The starting design is an 85-residue minibinder modelled against a carboxypeptidase regulatory-like domain-containing protein from a Planctomycetaceae bacterium.

Target: MANSKTRYCSHTGLALAALAMLFAQGCHKSEVQLGAVQGEVTLDGQPLADATVRFIPTAGGRTAFGRTDTKGHYKMLYSASASGALVGSMRVEITTGDPDAPTPTEKVPAKYNVSSELTAEVGSKSNVLDFPLTSK

Starting design: MFKIRFDKENFPDIDFSFADIQLVDEDANVSKWVRLYPGEEAYVPVSKEIDPEDDLANVRFFDENGKQLGEIGPYPVSKVGDVNQ

Backbone model:
């Protein structure tokens, strides 16, 4: 890790160089461990299109966002500039519905969103995570 | 409410007349879709504060006849428009 001679923040992680630069304390940007995530969502065996997929890290941190296409396929985005989700354990929520619709249009039972029982583990490499949901 | 002024100049390759925007906050909650006209301001109801650099916006572009030209995004919120308060 390149050392900073100037402390612009509350700390600069001056440490042995090249140690993967992963644990030095200092005034440097926060680094997150992300894994790429994609997969398929079905409801009763049929592709579930236009569903919002949320990966909520159980250890805390930013929730990743995904939306399924017409074939039920999704890819997760961590932020505007980064794909994937935080490495670790996730509580997963899947919702559908058009918030502009005059009546509620949620197709997915509460056990997959507001009271979600879905979980996933995100590894540091590519993750293919499928969610075969049932309406019962 | 999140106030945003649409900046058509950030999308020079798309020949659209108006757009709809949906914001995505840090918890990946999605807002309702709100219509944006170039050069005009709109207010988007949101449940959490939006970070213009880290949070996302989905955009639907429409021609003058209301035909959807596509859904492009997600974009950084700050790319869609001016978010000065």
């Amino acid at each position: 890790m390149a050392n900073s001679k100037t402390r612009y923040c509350s700390h600069t992680g001056l440490a042995l160089a090249a140690l993967a630069m992963l644990f030095a304390q200092g005034c440097h940007k926060s680094e997150v461990q992300l894994g790429a995530v994609q997969g398929e969502v079905t409801l009763d065996g049929q592709p579930l299109a236009d569903a919002t997929v949320r990966f909520i890290p159980t250890a805390g941190g930013r929730t990743a966002f995904g939306r399924t296409d017409t074939k039920g396929h999704y890819k997760m985005l961590y932020s505007a500039s980064a794909s994937g989700a935080l490495v670790g354990s996730m509580r997963v929520e899947i919702t559908t519905g058009d918030p502009d619709a005059p009546t509620p249009t949620e197709k997915v039972p509460a056990k997959y969103n507001v009271s979600s029982e879905l979980t996933a583990e995100v590894g540091s490499k590519s993750n293919v995570l499928d969610f075969p949901l049932t309406s019962k | 409410m999140f106030k945003i002024r649409f900046d058509k100049e950030n999308f020079p390759d798309i020949d659209f007349s108006f757009a709809d925007i949906q914001l995505v906050d840090e918890d990946a909650n999605v807002s309702k879709w709100v219509r944006l006209y170039p050069g005009e301001e709109a207010y988007v109801p949101v449940s959490k504060e939006i970070d213009p650099e880290d949070d996302l916006a989905n955009v639907r572009f429409f021609d003058e006849n209301g035909k959807q030209l596509g859904e492009i995004g997600p974009y950084p919120v700050s790319k869609v428009g001016d978010v000065n308060q």

The binder lies across the target's strands and neighboring loops. Its Val24 and Ala28 rest on target Phe65, while its Leu56, Pro74 and Pro76 cover target Leu77 and Ala80. Backbone hydrogen bonds join the chains, and binder Asp55 and Glu71 form salt bridges with target Arg62 and Arg67, respectively. All structures and changes in binding described here come from computation, not experiment.

## Asp54→Glu

Binder loop residue Asp54 makes backbone hydrogen bonds with target Arg62 and Ala80. Replacing it with glutamate is computed to be favorable. Glu54 keeps those bonds, lies against target Ser79 and hydrogen-bonds to both Ser79 and Ser81, probably because the extra methylene brings its carboxylate within reach. Binder Asn29 also gains a hydrogen bond to target Arg54. This variant becomes the working design.

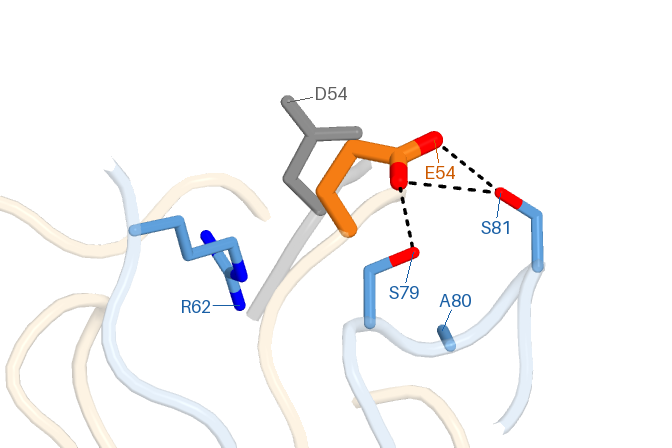
Asp54→Glu beside target Arg62, Ser79, Ala80 and Ser81, with the old side chain gray, the new one orange and target residues blue. These views use one predicted model apiece and draw its polar contacts as dashes; only those that persist from model to model count as bonds in the text.

## Glu64→Lys

Glu64, in a binder loop, has no lasting contact with the target. Reversing its charge is neutral in silico. Lysine makes no steady contact either, and the working design keeps glutamate.

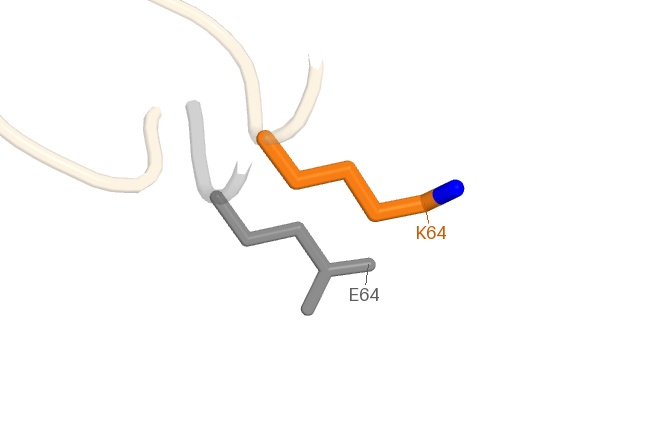
Glu64→Lys, with no target residue near enough to show.

## Asp55→Gln

The binder's loop residue Asp55 pairs with target Arg62. With glutamine here, the variant underperforms severely in silico, and no reliable complex is predicted. Losing the negative charge that complements the arginine is a likely cause, though the added length may also matter.

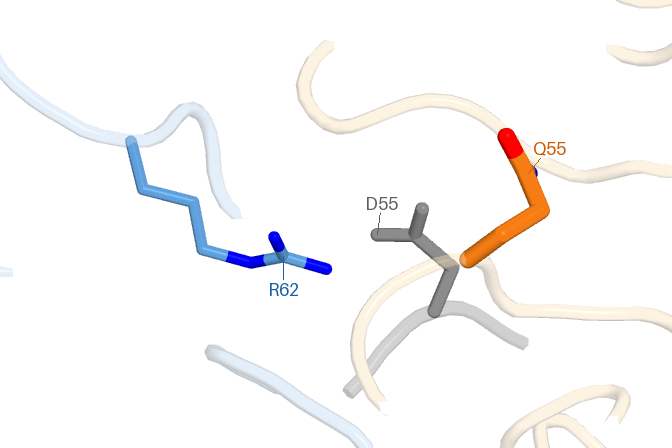
Asp55→Gln near target Arg62, overlaid on the earlier design's pose.

## Glu54→His

Binder Glu54 engages target Ser79 and Ser81 alongside its backbone bonds. Histidine is computed to be unfavorable. The backbone bonds survive, but the serine contacts vanish, and a new salt bridge from binder Arg60 to target Asp50 does not compensate. The ring apparently cannot reach the serines as glutamate does, so Glu54 stays.

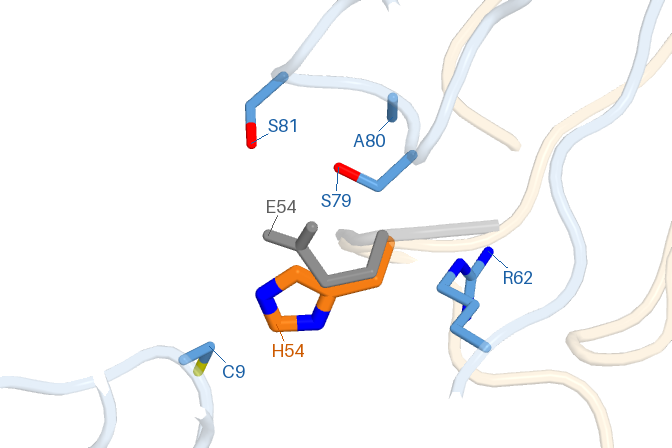
Glu54→His with target Cys9, Arg62, Ser79, Ala80 and Ser81.

## Gln22→His

On the binder's second strand, Gln22 only grazes target Pro99. The histidine variant is computed to be strongly unfavorable and cannot be placed on the target with confidence. So slight an original contact does not explain the loss.

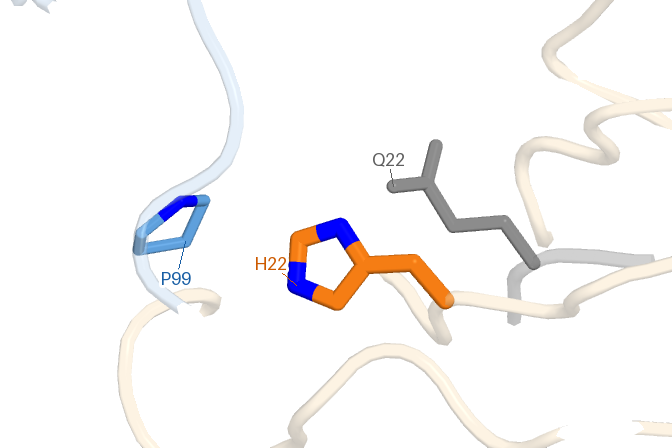
Gln22→His near target Pro99.

## Asn58→Gln

Asn58, on the binder's fifth strand, lightly brushes target Phe65 and Arg67. Lengthening it to glutamine leaves predicted binding about the same. Gln58 and binder Leu56 now lie against Phe65, and the Arg60 salt bridge to target Asp50 appears, but these contacts bring no clear benefit. The substitution is not kept.

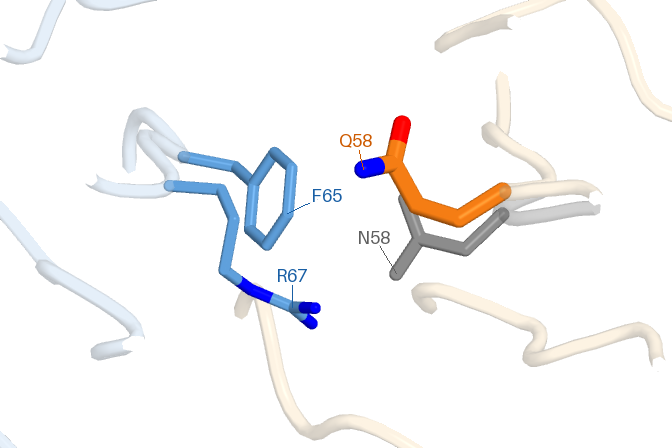
Asn58→Gln beside target Phe65 and Arg67.

## Ala28→Gly

Binder loop residue Ala28 nestles among target Arg54, Thr63 and Phe65. Glycine underperforms by a wide margin in silico. It scarcely reaches those residues, although binder Val30 now meets Phe65. Removing the methyl group probably leaves a gap and loosens the loop.

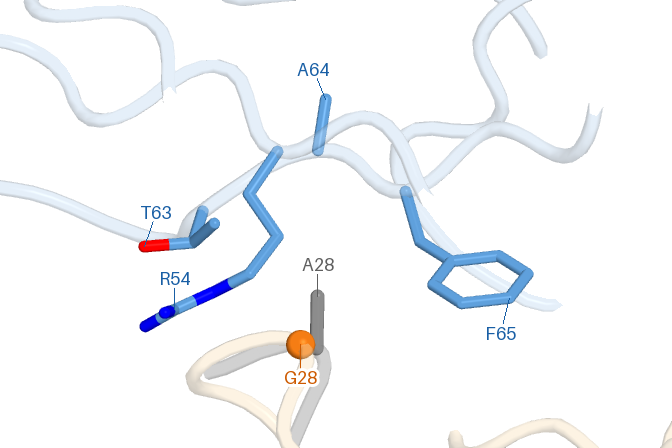
Ala28→Gly with target Arg54, Thr63, Ala64 and Phe65.

## Ala28→His

The same alanine, tucked against target Arg54, Thr63 and Phe65, is next replaced by histidine. This is computed to be highly unfavorable, and no dependable binding arrangement emerges. A space that suits a methyl group is probably too tight for an imidazole ring.

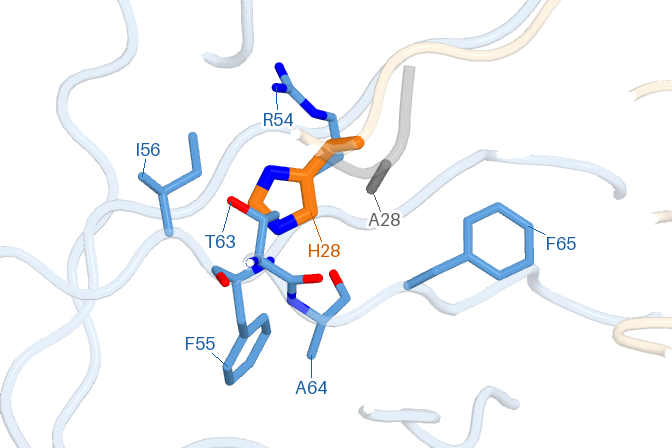
Ala28→His overlaid on the earlier design's pose, with target Arg54, Phe55, Ile56, Thr63, Ala64 and Phe65.

## Asn58→Tyr

Binder Asn58 makes only glancing contact with target Phe65 and Arg67. The tyrosine variant outperforms the working design in silico. Tyr58 lies against both residues, while binder Leu56 reaches Phe65 and binder Gln22 hydrogen-bonds to Arg67. An aromatic ring plausibly offers the phenyl and guanidinium groups a broad surface that neither amide could. Tyr58 joins Glu54 in the working design.

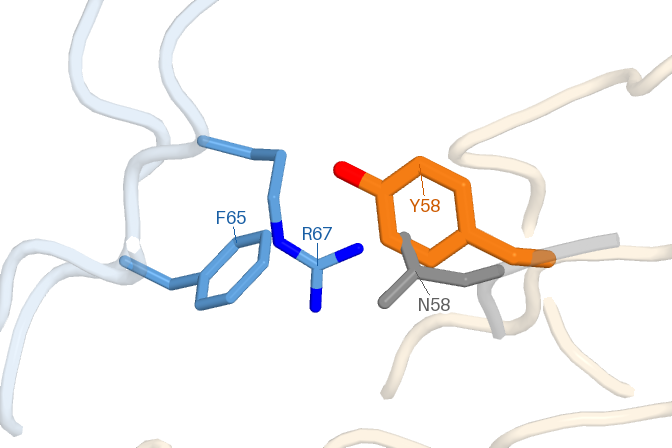
Asn58→Tyr beside target Phe65 and Arg67.

## Arg60→Pro

In the working design, Arg60 on the binder's fifth strand forms a salt bridge with target Asp50. A proline here is computed to be unfavorable. It makes no lasting target contact, and because proline lacks a backbone NH, it may disturb the strand as well as remove the charge pair.

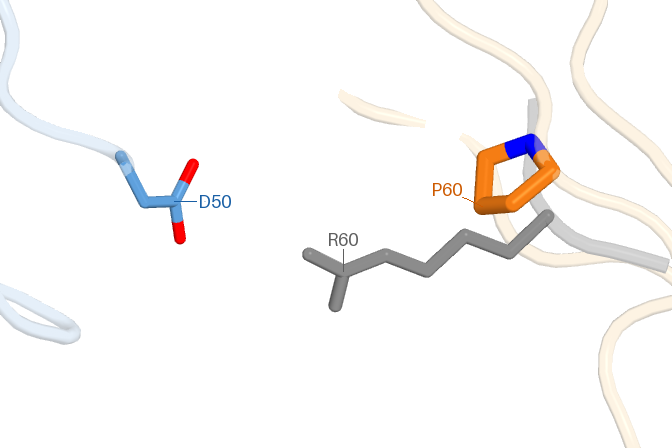
Arg60→Pro near target Asp50.

## Phe18→Tyr

Phe18, on the binder's second strand, does not steadily touch the target. Adding a hydroxyl makes little difference in silico. Tyr18 is likewise out of contact, and the backbone hydrogen bond from binder Trp33 to target Asp100 disappears without evident cost. Phenylalanine is retained.

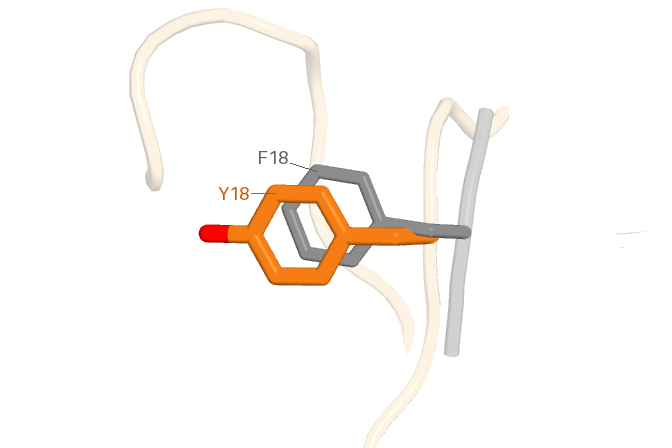
Phe18→Tyr, with no target residue in drawing range.

## Asp7→Glu

Binder loop residue Asp7 has no regular partner on the target. Glutamate is computed to be neutral and is not adopted. It finds no partner either, suggesting that a longer acid helps only where there is something to reach.

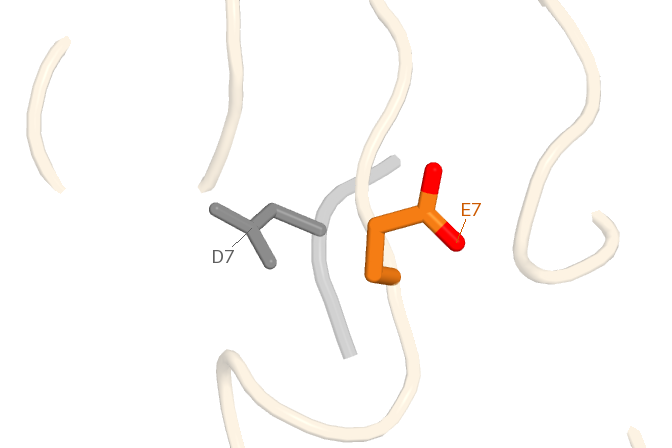
Asp7→Glu, with no target residue close enough to appear.

## Val24→Ile

Val24 extends from the binder's second strand onto target Phe65. The isoleucine variant performs comparably in silico. It preserves that contact, so either branched hydrophobic side chain seems adequate, and valine stays.

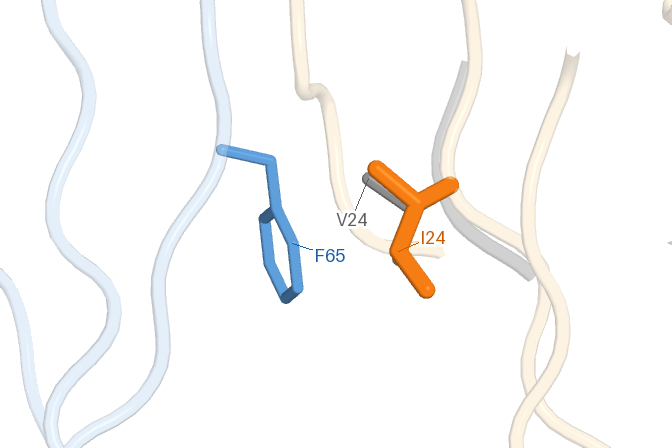
Val24→Ile beside target Phe65.

## Val30→Ile

Binder loop residue Val30 rests against target Thr52. With isoleucine, predicted binding hardly shifts. Ile30 touches target Pro99 instead, apparently an even trade, and is not carried forward.

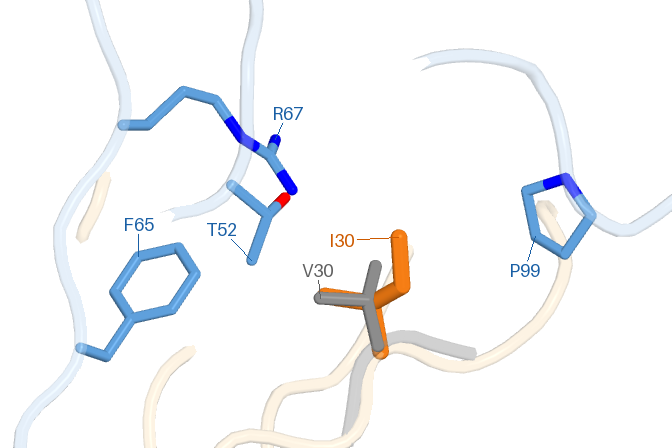
Val30→Ile with target Thr52, Phe65, Arg67 and Pro99.

## Ala28→Asp

Binder Ala28 still sits against target Arg54, Thr63 and Phe65. Aspartate is computed to be strongly unfavorable, leaving no credible model of the complex. Despite the nearby arginine, the site probably cannot accommodate a larger group whose charge must shed water. Together with glycine and histidine, this points to a close fit around alanine.

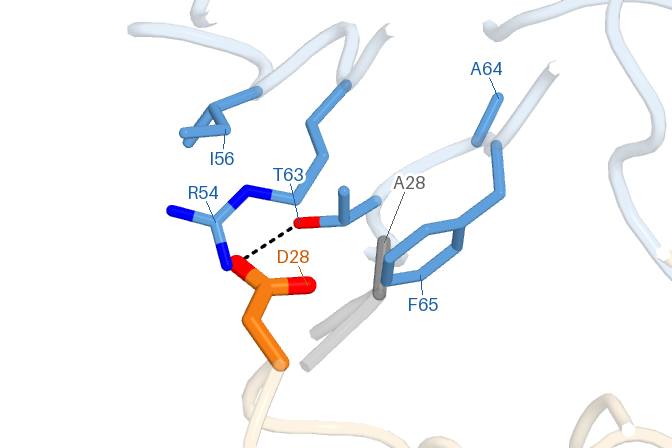
Ala28→Asp with target Arg54, Ile56, Thr63, Ala64 and Phe65.

## Tyr58→Ser

Binder Tyr58 covers target Phe65 and Arg67. The serine variant greatly underperforms in silico. Ser58 hydrogen-bonds to Arg67, and binder Glu71 regains its salt bridge to that arginine, but the ring's packing is gone and binder Glu54 no longer lies against target Ser79. Polar contacts appear to be a poor replacement for the aromatic surface, so tyrosine stays.

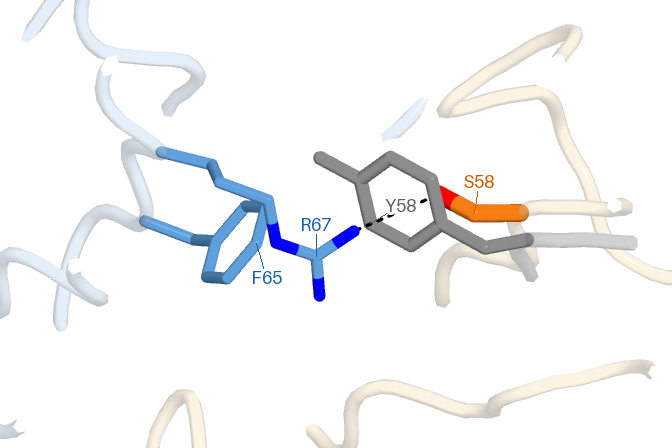
Tyr58→Ser beside target Phe65 and Arg67.

## Asn29→Leu

In the working design, binder loop residue Asn29 just brushes target Arg54. Leucine is computed to be very unfavorable, and the binder's placement becomes uncertain. The faint contact does not account for this. Asparagine can adopt backbone angles that leucine resists, so it may help shape the loop carrying Ala28.

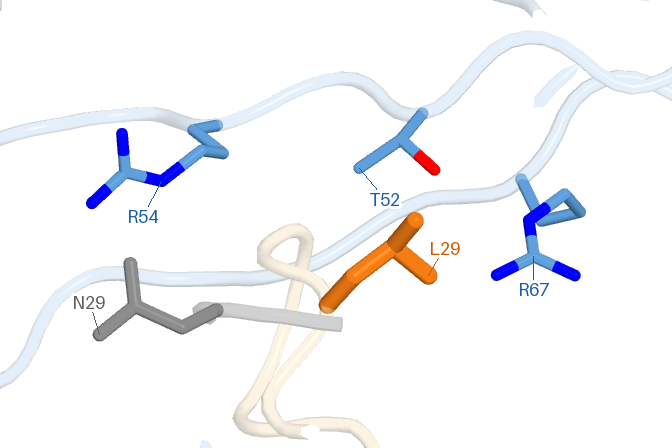
Asn29→Leu overlaid on the earlier design's pose, with target Thr52, Arg54 and Arg67.

## Glu53→Asn

Glu53, in a binder loop, skims target Ala80. Asparagine has no appreciable effect in silico and is not kept. It makes the same marginal contact, suggesting that this charge matters little.

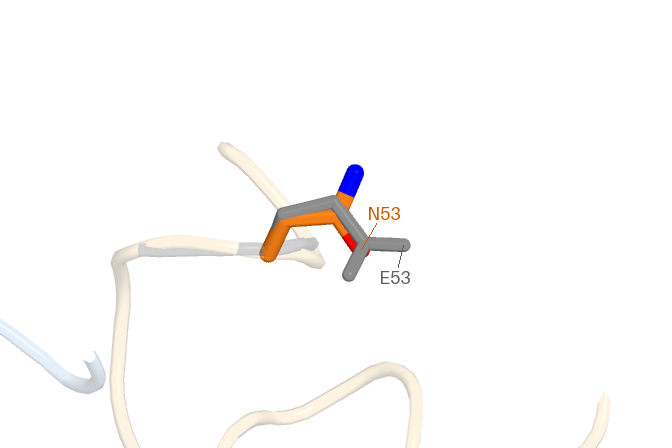
Glu53→Asn, with no target residue near enough to draw.

## Asp25→Asn

Binder loop residue Asp25 makes slight contact with target Arg62. Neutralizing it to asparagine leaves the computed outcome essentially unchanged. That contact fades, as does the bond from binder Trp33 to target Asp100, so neither seems essential. The working design keeps aspartate.

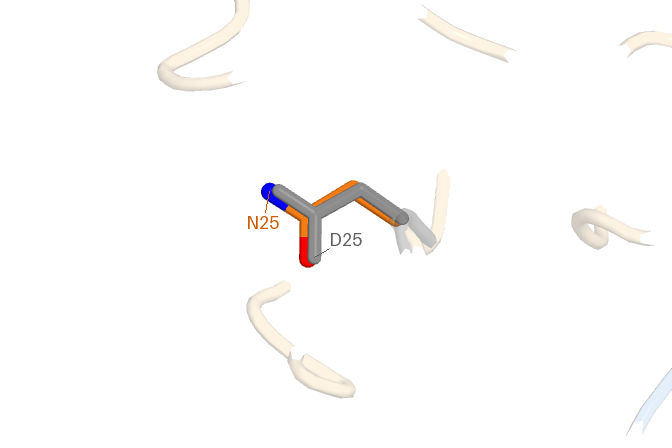
Asp25→Asn, with no target residue shown because none is close enough.

## What this target wants from a binder

The best design is Asp54→Glu/Asn58→Tyr, which far outperforms the starting design in silico and has a confidently predicted interface.

Final design: MFKIRFDKENFPDIDFSFADIQLVDEDANVSKWVRLYPGEEAYVPVSKEIDPEEDLAYVRFFDENGKQLGEIGPYPVSKVGDVNQ

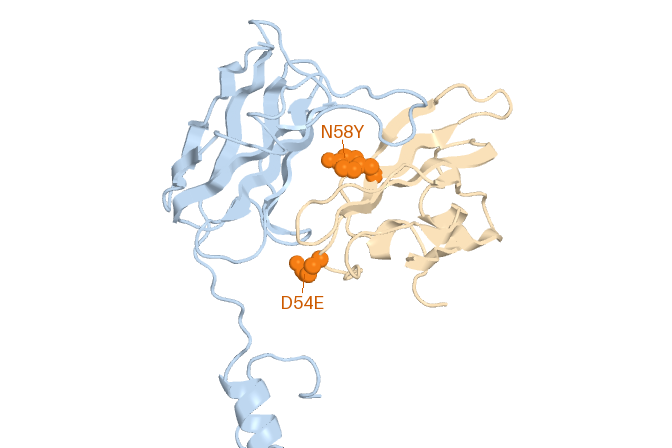
The final complex, with the target pale blue, the binder pale orange and the side chains that differ from the start as orange spheres.

The predictions favor close packing around target Phe65. On the binder, this means tyrosine at position 58, spanning Phe65 and Arg67; valine or isoleucine at 24; and alanine at 28, in the tight space beside target Arg54 and Thr63. Binder Leu56, Pro74 and Pro76 extend the nonpolar contact over target Leu77 and Ala80, although their importance was not tested.

Around this patch, the models favor well-placed polar groups: binder Glu54 reaching target Ser79 and Ser81, Asp55 paired with target Arg62, and Arg60 paired with target Asp50. Binder Gln22 and Asn29 are also worth keeping, since the single replacement tried at each was computed to be very costly.

The predictions argue against shrinking, enlarging or charging binder Ala28, trading the Tyr58 ring for a small polar group, neutralizing Asp55, or placing histidine at 54 or proline at 60. The substitutions tried at binder positions 7, 18, 25, 30, 53 and 64 are tolerated but bring no predicted gain.